# Mutating a minibinder against a DJ-1/PfpI domain-containing protein

Our target was a DJ-1/PfpI domain-containing protein.

Target sequence: MKILIVASNYGVWAEELQGPWDALKGAGHDLTLATYLGKTPLPGAISMDPDFVDPQQKIKMNPPELLTRINEILDSGEWSAPIRTRDADMAEHDALVVVGGAGSALDVAGNGLVHRLVLDAYRQGKTIGALCYAVGALAFTRDPDNGMRSVIYGKHVTAHPHAWDFVDDLEYDVVRATPDNPRLQLKTSGFVFPLQYMVEDAVGPDGSVAADPTTSRERPSVVYDPPFVTGLSVESAQAFGAKLVEVLANKPVSAHA

Starting binder sequence: DRYEKWEIIVRASNELVRIHEEMKNEEAKKEFERLIRELRRLLDEEDFEKIEKLLRKLFREFR

Predicted starting complex, target first:
Amino acid sequence: MKILIVASNYGVWAEELQGPWDALKGAGHDLTLATYLGKTPLPGAISMDPDFVDPQQKIKMNPPELLTRINEILDSGEWSAPIRTRDADMAEHDALVVVGGAGSALDVAGNGLVHRLVLDAYRQGKTIGALCYAVGALAFTRDPDNGMRSVIYGKHVTAHPHAWDFVDDLEYDVVRATPDNPRLQLKTSGFVFPLQYMVEDAVGPDGSVAADPTTSRERPSVVYDPPFVTGLSVESAQAFGAKLVEVLANKPVSAHA
Amino acid sequence: DRYEKWEIIVRASNELVRIHEEMKNEEAKKEFERLIRELRRLLDEEDFEKIEKLLRKLFREFR
């Protein structure tokens, strides 16, 4: 199948792109990256640090073996040729996957171009995956056929727990990799919205949100409520990728080229 | 309502990033960055009336 993957240009969480990327590619799917600027979705610096301890969860977030794999992908250029989100068309793809990271709050969750892709995929009966803060892109996509309610109204989805929200830097200073510092040193603008509350409002009284802060790599949180596959955060990235592979294996192949 | 207010703010964030990236005048860029730090503080307080006024100012003055 042909899979469109949307990632932030303002700091993707490295494993949140790697997990679904490797799972879907390993299952033989054809992957296309889209980013707001059409530039490589570089990882946020803390997502590439094997010693980073999450200030809320108090655990090391980044297994070294996954960082080795991510560096191989970056060195190989597999993520070097994204299209611009504005140029993407769901008619060309069999599924949509939107990945998270602190940057997704800036150029993914509230991005009308991403909402267009979500609504098109929804109307075309295509699978829609969203991980971590990228679930905001689902929450903020309104359905004109359902009173302008969210496309996830009445659905069961995950949301990054509010208890895990933190601010890396309070200054609005988007720092990108440069020739003098080729390892990404991305600081967030400190702009964090309360995703969990927004998703709770979006699903309405008959929906539900899985946002359990006791979620871990040993007990990941991935919810499938067709057409949506949602994953809670980075600890669920591998399970999220695996669930996408499972769901797509049960769908008919599109007639497009 | 609080959901709709946050929806507007989150949608605006994408355009604010684009404006900052395209800005070439250093003095205007410094003033924009100062106002973004003020916005961040207001977001933490959820002062939606002041947030709306500041967003209108940012889009009016910086295109």

Every structure and binding change here was a model's prediction for that mutant, and none was measured.

## 1. H20Y

Let's begin on the binder's first helix, where H20 only grazed the target's Y172. H20Y put a larger aromatic ring there.

The mutant scored below the starting design, which remained the running best. The model could not place it reliably on the target, so we had no contacts to explain why.

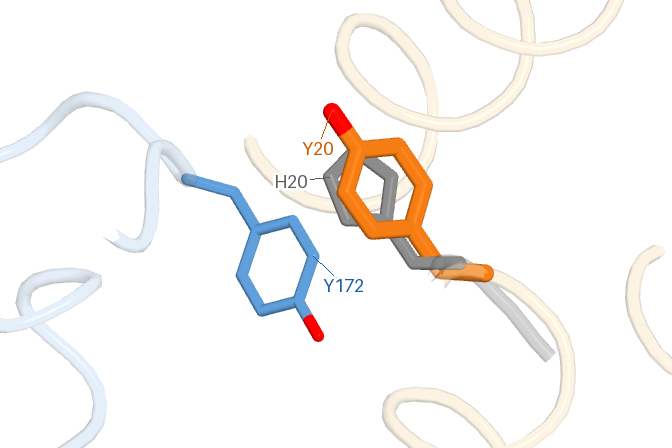
H20Y overlaid on the earlier pose near target Y172, with the old side chain in gray, the new one in orange and the target in blue. Here and below, any dashes link polar atoms that lie close in one sampled model; some don't hold up in repeat predictions, and the text doesn't count them.

## 2. E7R, L43E

E7R reversed the charge of a first-helix glutamate that lay against target F140 and formed a salt bridge with target R142. On the second helix, L43E replaced a leucine touching target F191.

Computed binding went down, and both mutations were dropped. The pose was uncertain. Repulsion from R142 and an acid beside a hydrophobic ring were both plausible causes.

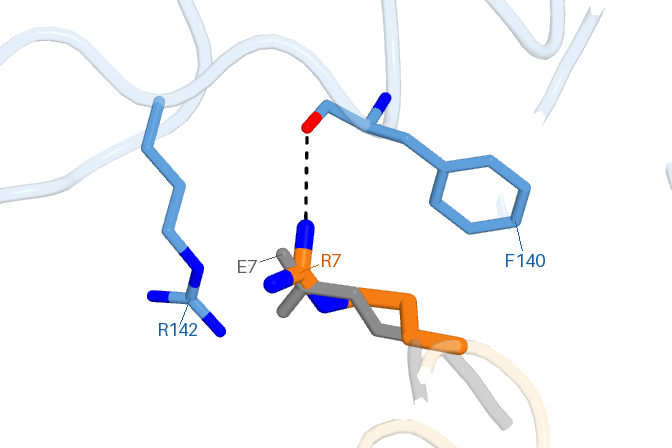
E7R with target residues F140 and R142.

## 3. E21A

Farther along the first helix, the binder's E21 paired with target R176. E21A trimmed it to a methyl group.

This was a poorer predicted binder, so E21 stayed. No dependable pose emerged, but alanine could not have made that salt bridge, which suggested that the polar group mattered.

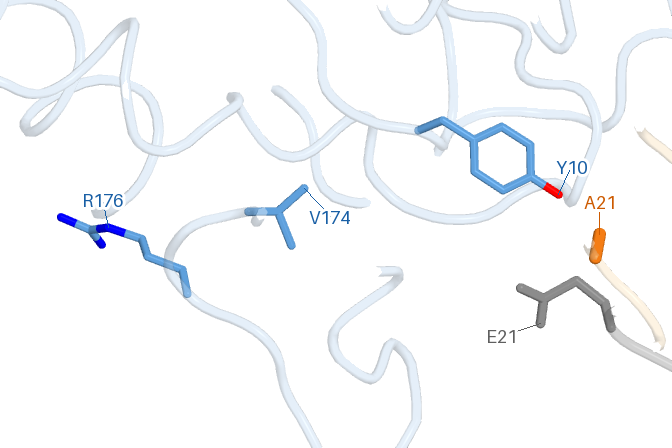
E21A beside target Y10, V174 and R176.

## 4. N14F, L43T, L58M

Now consider one mutation on each helix. The binder's N14 rested against target N111, its L43 touched target F191, and its L58, on the third helix, had no lasting target contact.

With N14F, L43T and L58M, computed binding went up sharply, and this mutant became the running best.

F14 spread across target Y36, L106, D107 and N111, T43 met target P194, and M58 stayed off the interface. Elsewhere, binder W6 gained a hydrogen bond to target D201 and binder R40 a salt bridge to target D165, although binder S13 lost contacts. The broad phenyl ring probably covered surface that asparagine could not, but its share of the gain was never isolated.

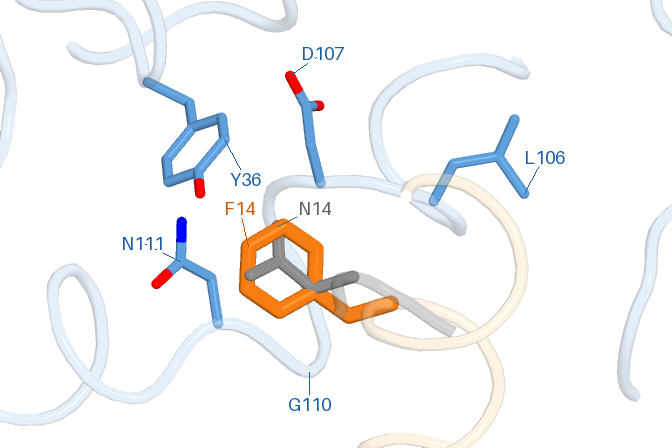
N14F among target Y36, L106, D107, G110 and N111.

## 5. R11L, R40Y

Here two binder arginines were exchanged for uncharged residues. R11, on the first helix, hydrogen-bonded to target H115. R40, on the second, paired with the target's D165, bonded to its F191 backbone and leaned on its F193.

The mutant scored far below the running best and was set aside. Its placement was unreliable, though neither leucine nor tyrosine seemed likely to reproduce those polar links.

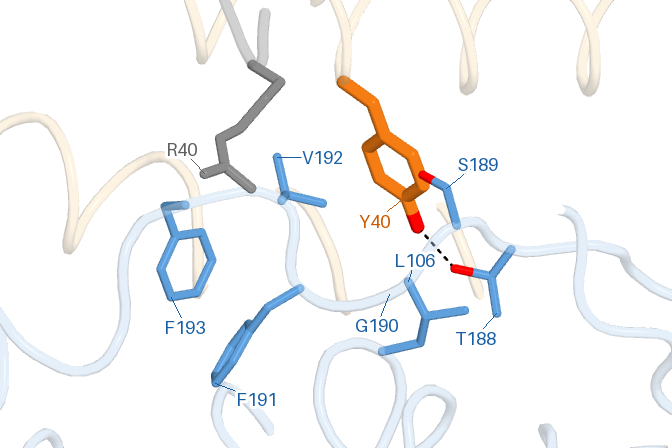
R40Y near target L106 and the loop from T188 to F193.

## 6. E7D, R11Y, D44L

E7D shortened the binder acid that reached target F140 and R142, and R11Y replaced the partner of target H115. On the second helix, D44L changed an aspartate that only brushed target P194.

Together they were predicted to weaken binding greatly, and none was kept. Without a trustworthy pose, an overstretched salt bridge to R142 was just one possible explanation.

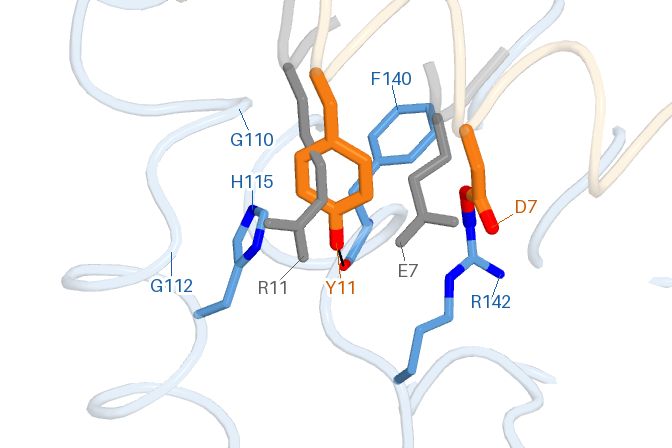
E7D and R11Y with target H115, F140 and R142.

## 7. W6M

Look next at W6, early in the binder's first helix. Its indole sat among target F140, P194, M198 and D201, and donated a hydrogen bond to D201. W6M substituted a slimmer, flexible chain.

Computed binding fell steeply, so the tryptophan stayed. Of those four partners, methionine reached only M198. Being hydrophobic was apparently not enough at a site suited to a wide ring with a hydrogen-bond donor.

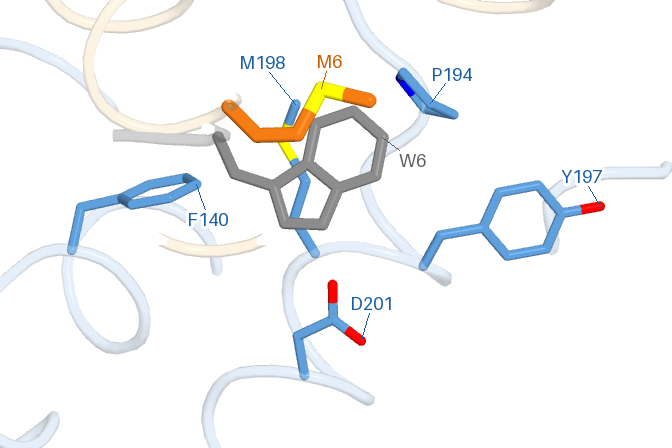
W6M amid target F140, P194, Y197, M198 and D201.

## 8. H20Y

H20Y came up again, now in a binder carrying F14, T43 and M58, where H20 lay against target L186.

The mutant scored above the running best and took its place. Y20 had no consistent target contact in this pose, so the contacts did not explain the gain. Notice that the same mutation had lowered computed binding in the starting design: its effect depended on the surrounding sequence.

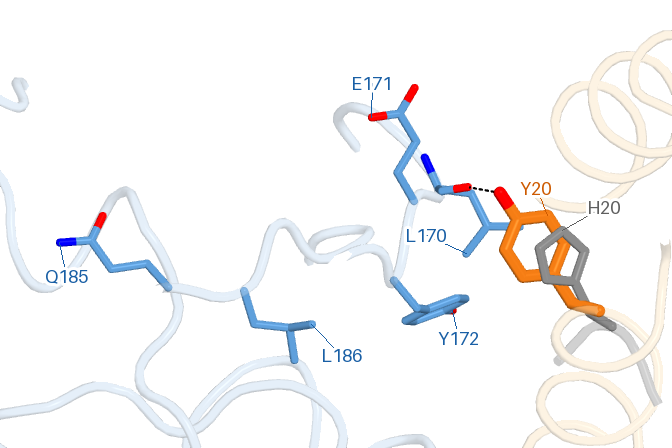
H20Y near target L170, E171, Y172, Q185 and L186.

## 9. E21I, T43I

Two polar binder residues became isoleucine. E21 had been touching and hydrogen-bonding to target Y10, while T43 rested on target P194.

The result was a much poorer predicted binder, and it was discarded. I21 touched target Y10 and L106 without the hydrogen bond, I43 met target F193, and binder W6 lost its bond to target D201. The added hydrophobic surface probably failed to repay the lost polar interactions.

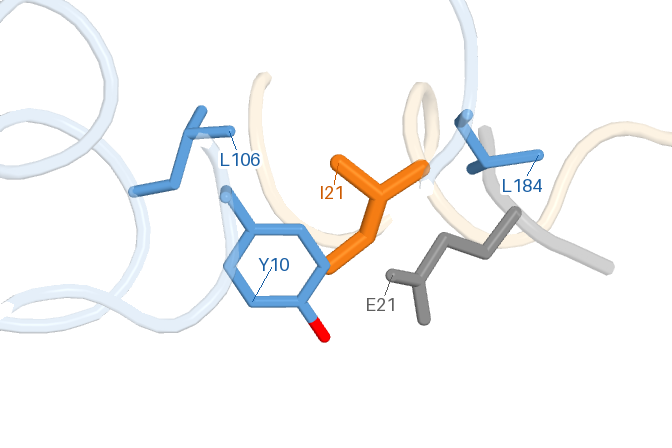
E21I beside target Y10, L106 and L184.

## 10. F14K, R40V, D44M

F14K replaced the binder ring covering target Y36, D107, G110 and N111. R40V removed an arginine that bridged to target D165, bonded to the F191 and F193 backbone, and lay along V167, V192 and P194. D44M took away a hydrogen bond to target H162.

Computed binding dropped a long way, and the running best stood.

The binder shifted. K14 barely reached target F166 and D168, V40 met target M198, and M44 found no stable partner. Losing several anchors at once probably dislodged it.

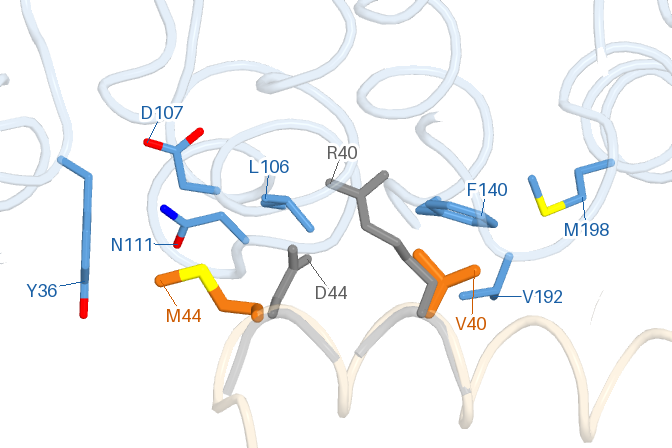
R40V and D44M, with the old binder overlaid on the new pose, near target residues including L106, F140, V192 and M198.

## 11. D44P

What about position 44 alone? D44P put proline into the binder's second helix, in place of the aspartate bonded to target H162.

It scored far below the running best and was not retained. P44 touched target F193, while binder V10 and S13 lost their hold on that ring. Proline could have hurt by removing the hydrogen bond, by straining the helix, or both.

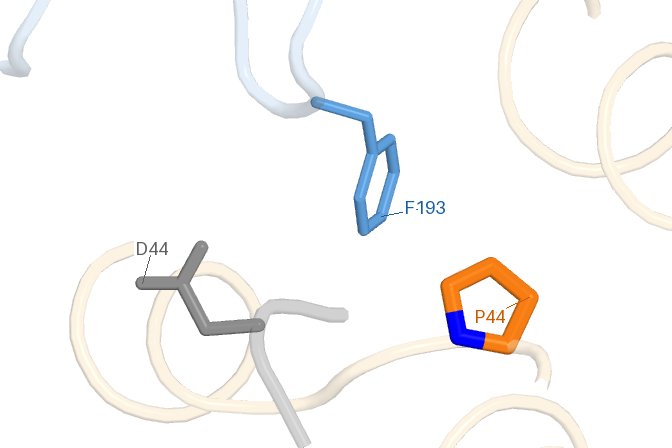
D44P near target F193, with the old binder superimposed on the new pose.

## 12. S13V, V17Y

Back on the first helix, S13V replaced a serine touching target F193. One turn along, V17Y enlarged a valine touching target Y10 and L106.

This pair was predicted to strengthen binding and gave us a new running best.

V13 reached both L106 and F193 on the target. Y17 kept the valine's partners and added a backbone hydrogen bond with target Y10, and binder I36 picked up target V192. Fuller packing around L106 was a reasonable explanation, though either mutation might have supplied most of the benefit.

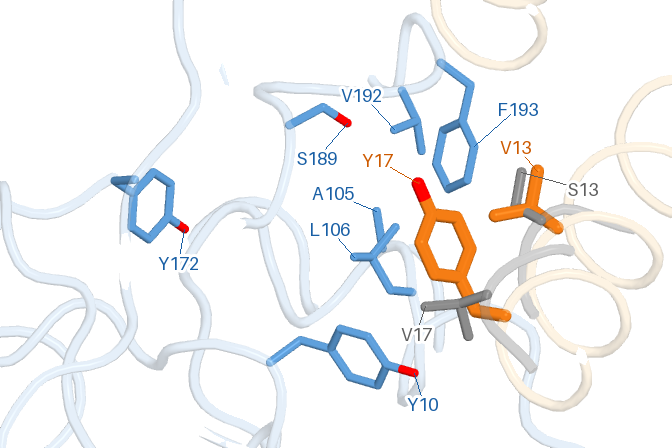
S13V and V17Y with target residues including Y10, L106, V192 and F193.

## 13. V13D, F14N

V13D placed an acid where the binder's valine met target L106 and F193. Next door, F14N restored asparagine in place of the ring on target Y36, D107, G110 and N111.

Computed binding went down heavily, and neither mutation survived. D13 touched target V192 instead, while N14 met target L106 and bonded to the A105 backbone. Binder Y17 also lost its hydrogen bond. This stretch of helix seemed to need nonpolar coverage more than a new polar link.

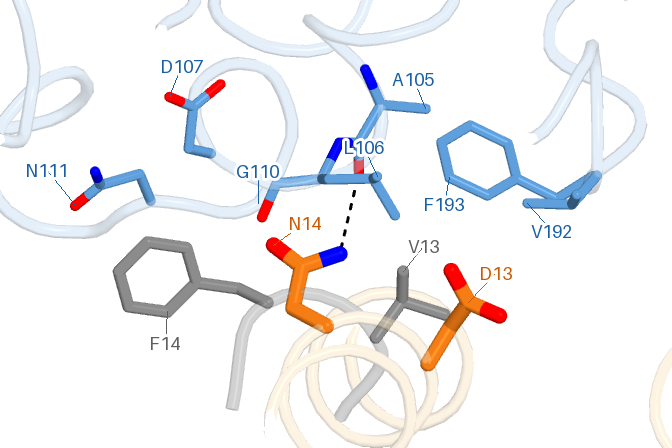
V13D and F14N with target residues including A105, L106, N111, V192 and F193.

## 14. W6K

By now the binder's W6 touched target Y197 as well as F140, P194, M198 and D201. W6K offered a positive charge to that aspartate.

The mutant was a far poorer predicted binder, leaving W6 in place. Lysine did form a salt bridge with D201 and touched target F193, but the ring's other contacts disappeared. As with methionine, a narrow chain apparently could not fill the site.

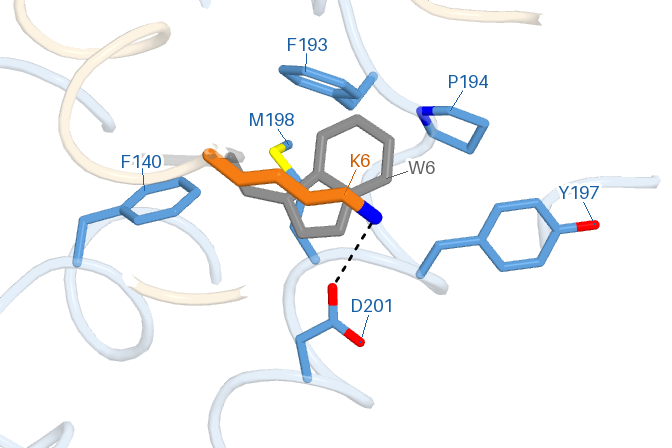
W6K among target F140, F193, P194, Y197, M198 and D201.

## 15. Y17V, Y20H, R40K

Y17V and Y20H reverted two binder tyrosines, the first on target Y10 and L106, the second now on target L186. R40K kept the charge of the arginine that bonded to target H162, D165 and the backbone of F191 and F193.

This mutant scored below the running best, which was retained.

V17 still touched both partners but lacked the hydrogen bond, and H20 met target Q185 and L186. K40 lay against target F191 and V192 with none of arginine's polar bonds. That hinted that charge alone was insufficient, although the reversions may also have contributed.

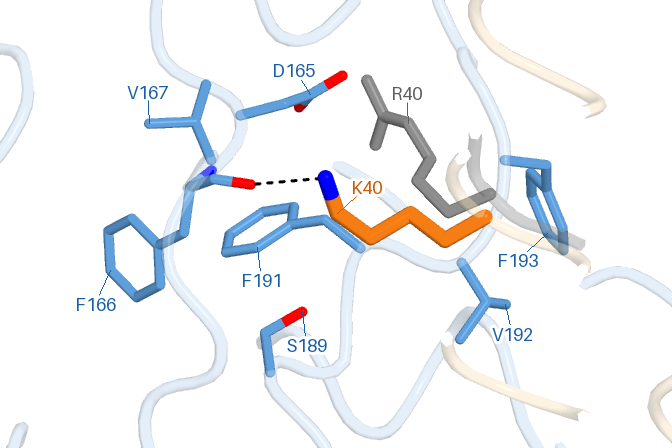
R40K with target residues including D165, V167, F191, V192 and F193.

## 16. T43L, D44G

Near the end of the second helix, T43L brought leucine back where threonine touched target P194. D44G removed the side chain bonded to target H162.

The pair was predicted to weaken binding severely and was rejected. Neither new residue held on to the target, the binder moved, and its W6 lost target P194 and Y197. Glycine may have loosened the helix while giving up the hydrogen bond, or leucine may have been too bulky.

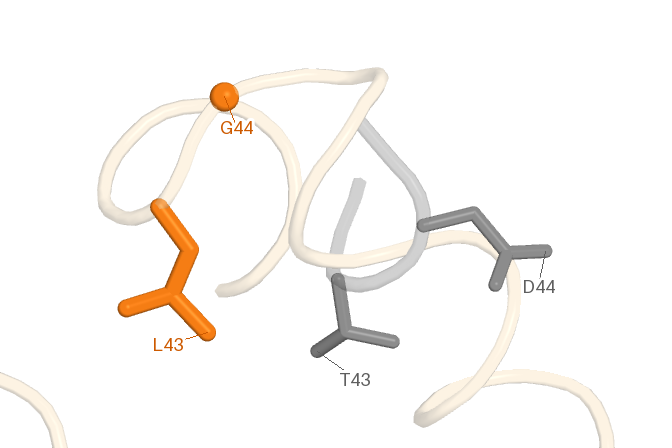
T43L and D44G, with the old binder overlaid on the new pose and no target residue near enough to draw.

## 17. E22P

E22P introduced proline at the far end of the binder's first helix, replacing a glutamate with no regular target partner.

Computed binding was essentially unchanged, and the running best kept E22. P22 also stayed clear of the target. Binder Y20 gained a bond to the target's Q185 backbone, while binder E21 lost its packing against target Y10. Proline was perhaps tolerated because it sat near a helix end, outside the interface.

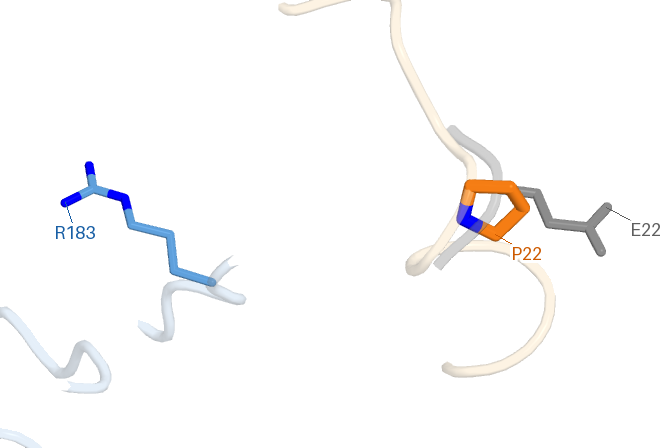
E22P near target R183.

## What the predictions favored

The best design overall came from mutant 12. It carried S13V, N14F, V17Y, H20Y, L43T and L58M, and it was a far better predicted binder than the start, with a confidently modelled interface.

Final binder sequence: DRYEKWEIIVRAVFELYRIYEEMKNEEAKKEFERLIRELRRLTDEEDFEKIEKLLRKMFREFR

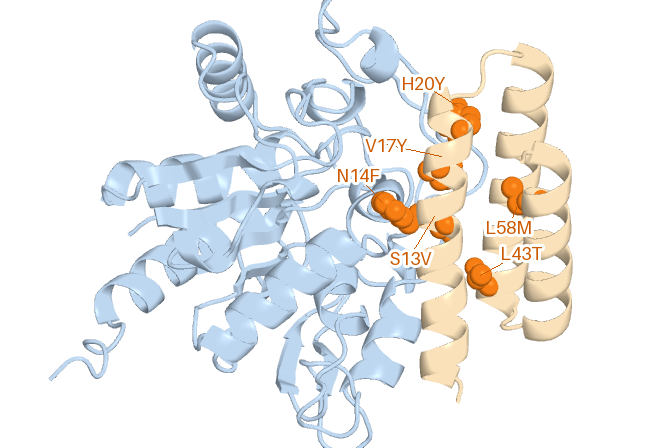
The whole final complex, with the target in pale blue, the binder in pale orange and the side chains that differ from the start as orange spheres.

So what did this target want? Along the binder's first helix, the predictions favored an aromatic and hydrophobic face. The clearest case was W6, filling the site around target F140, P194 and M198 while bonding to D201. Binder Y3 and V10 also touched F140, but were never varied. Farther along, the favored design had a small nonpolar residue at 13 and aromatic rings at 14 and 17, covering the target around Y10, Y36 and L106, though that evidence came from combined mutations. Tyrosine at 20 helped in one background and hurt in another.

Around that face, the predictions favored specific polar partners: binder E7 for target R142, binder E21 for target Y10, and binder D44 for target H162. The second helix also did best with arginine at 40, reaching target D165 and the F191 and F193 backbone, and a compact threonine at 43, although positions 7, 40 and 43 were never mutated alone.

The changes to avoid, by these predictions, were trading the rings at 6 and 14 for smaller or charged side chains, putting an acid at 13, replacing the polar anchors with hydrophobic residues, and placing proline or glycine at 44.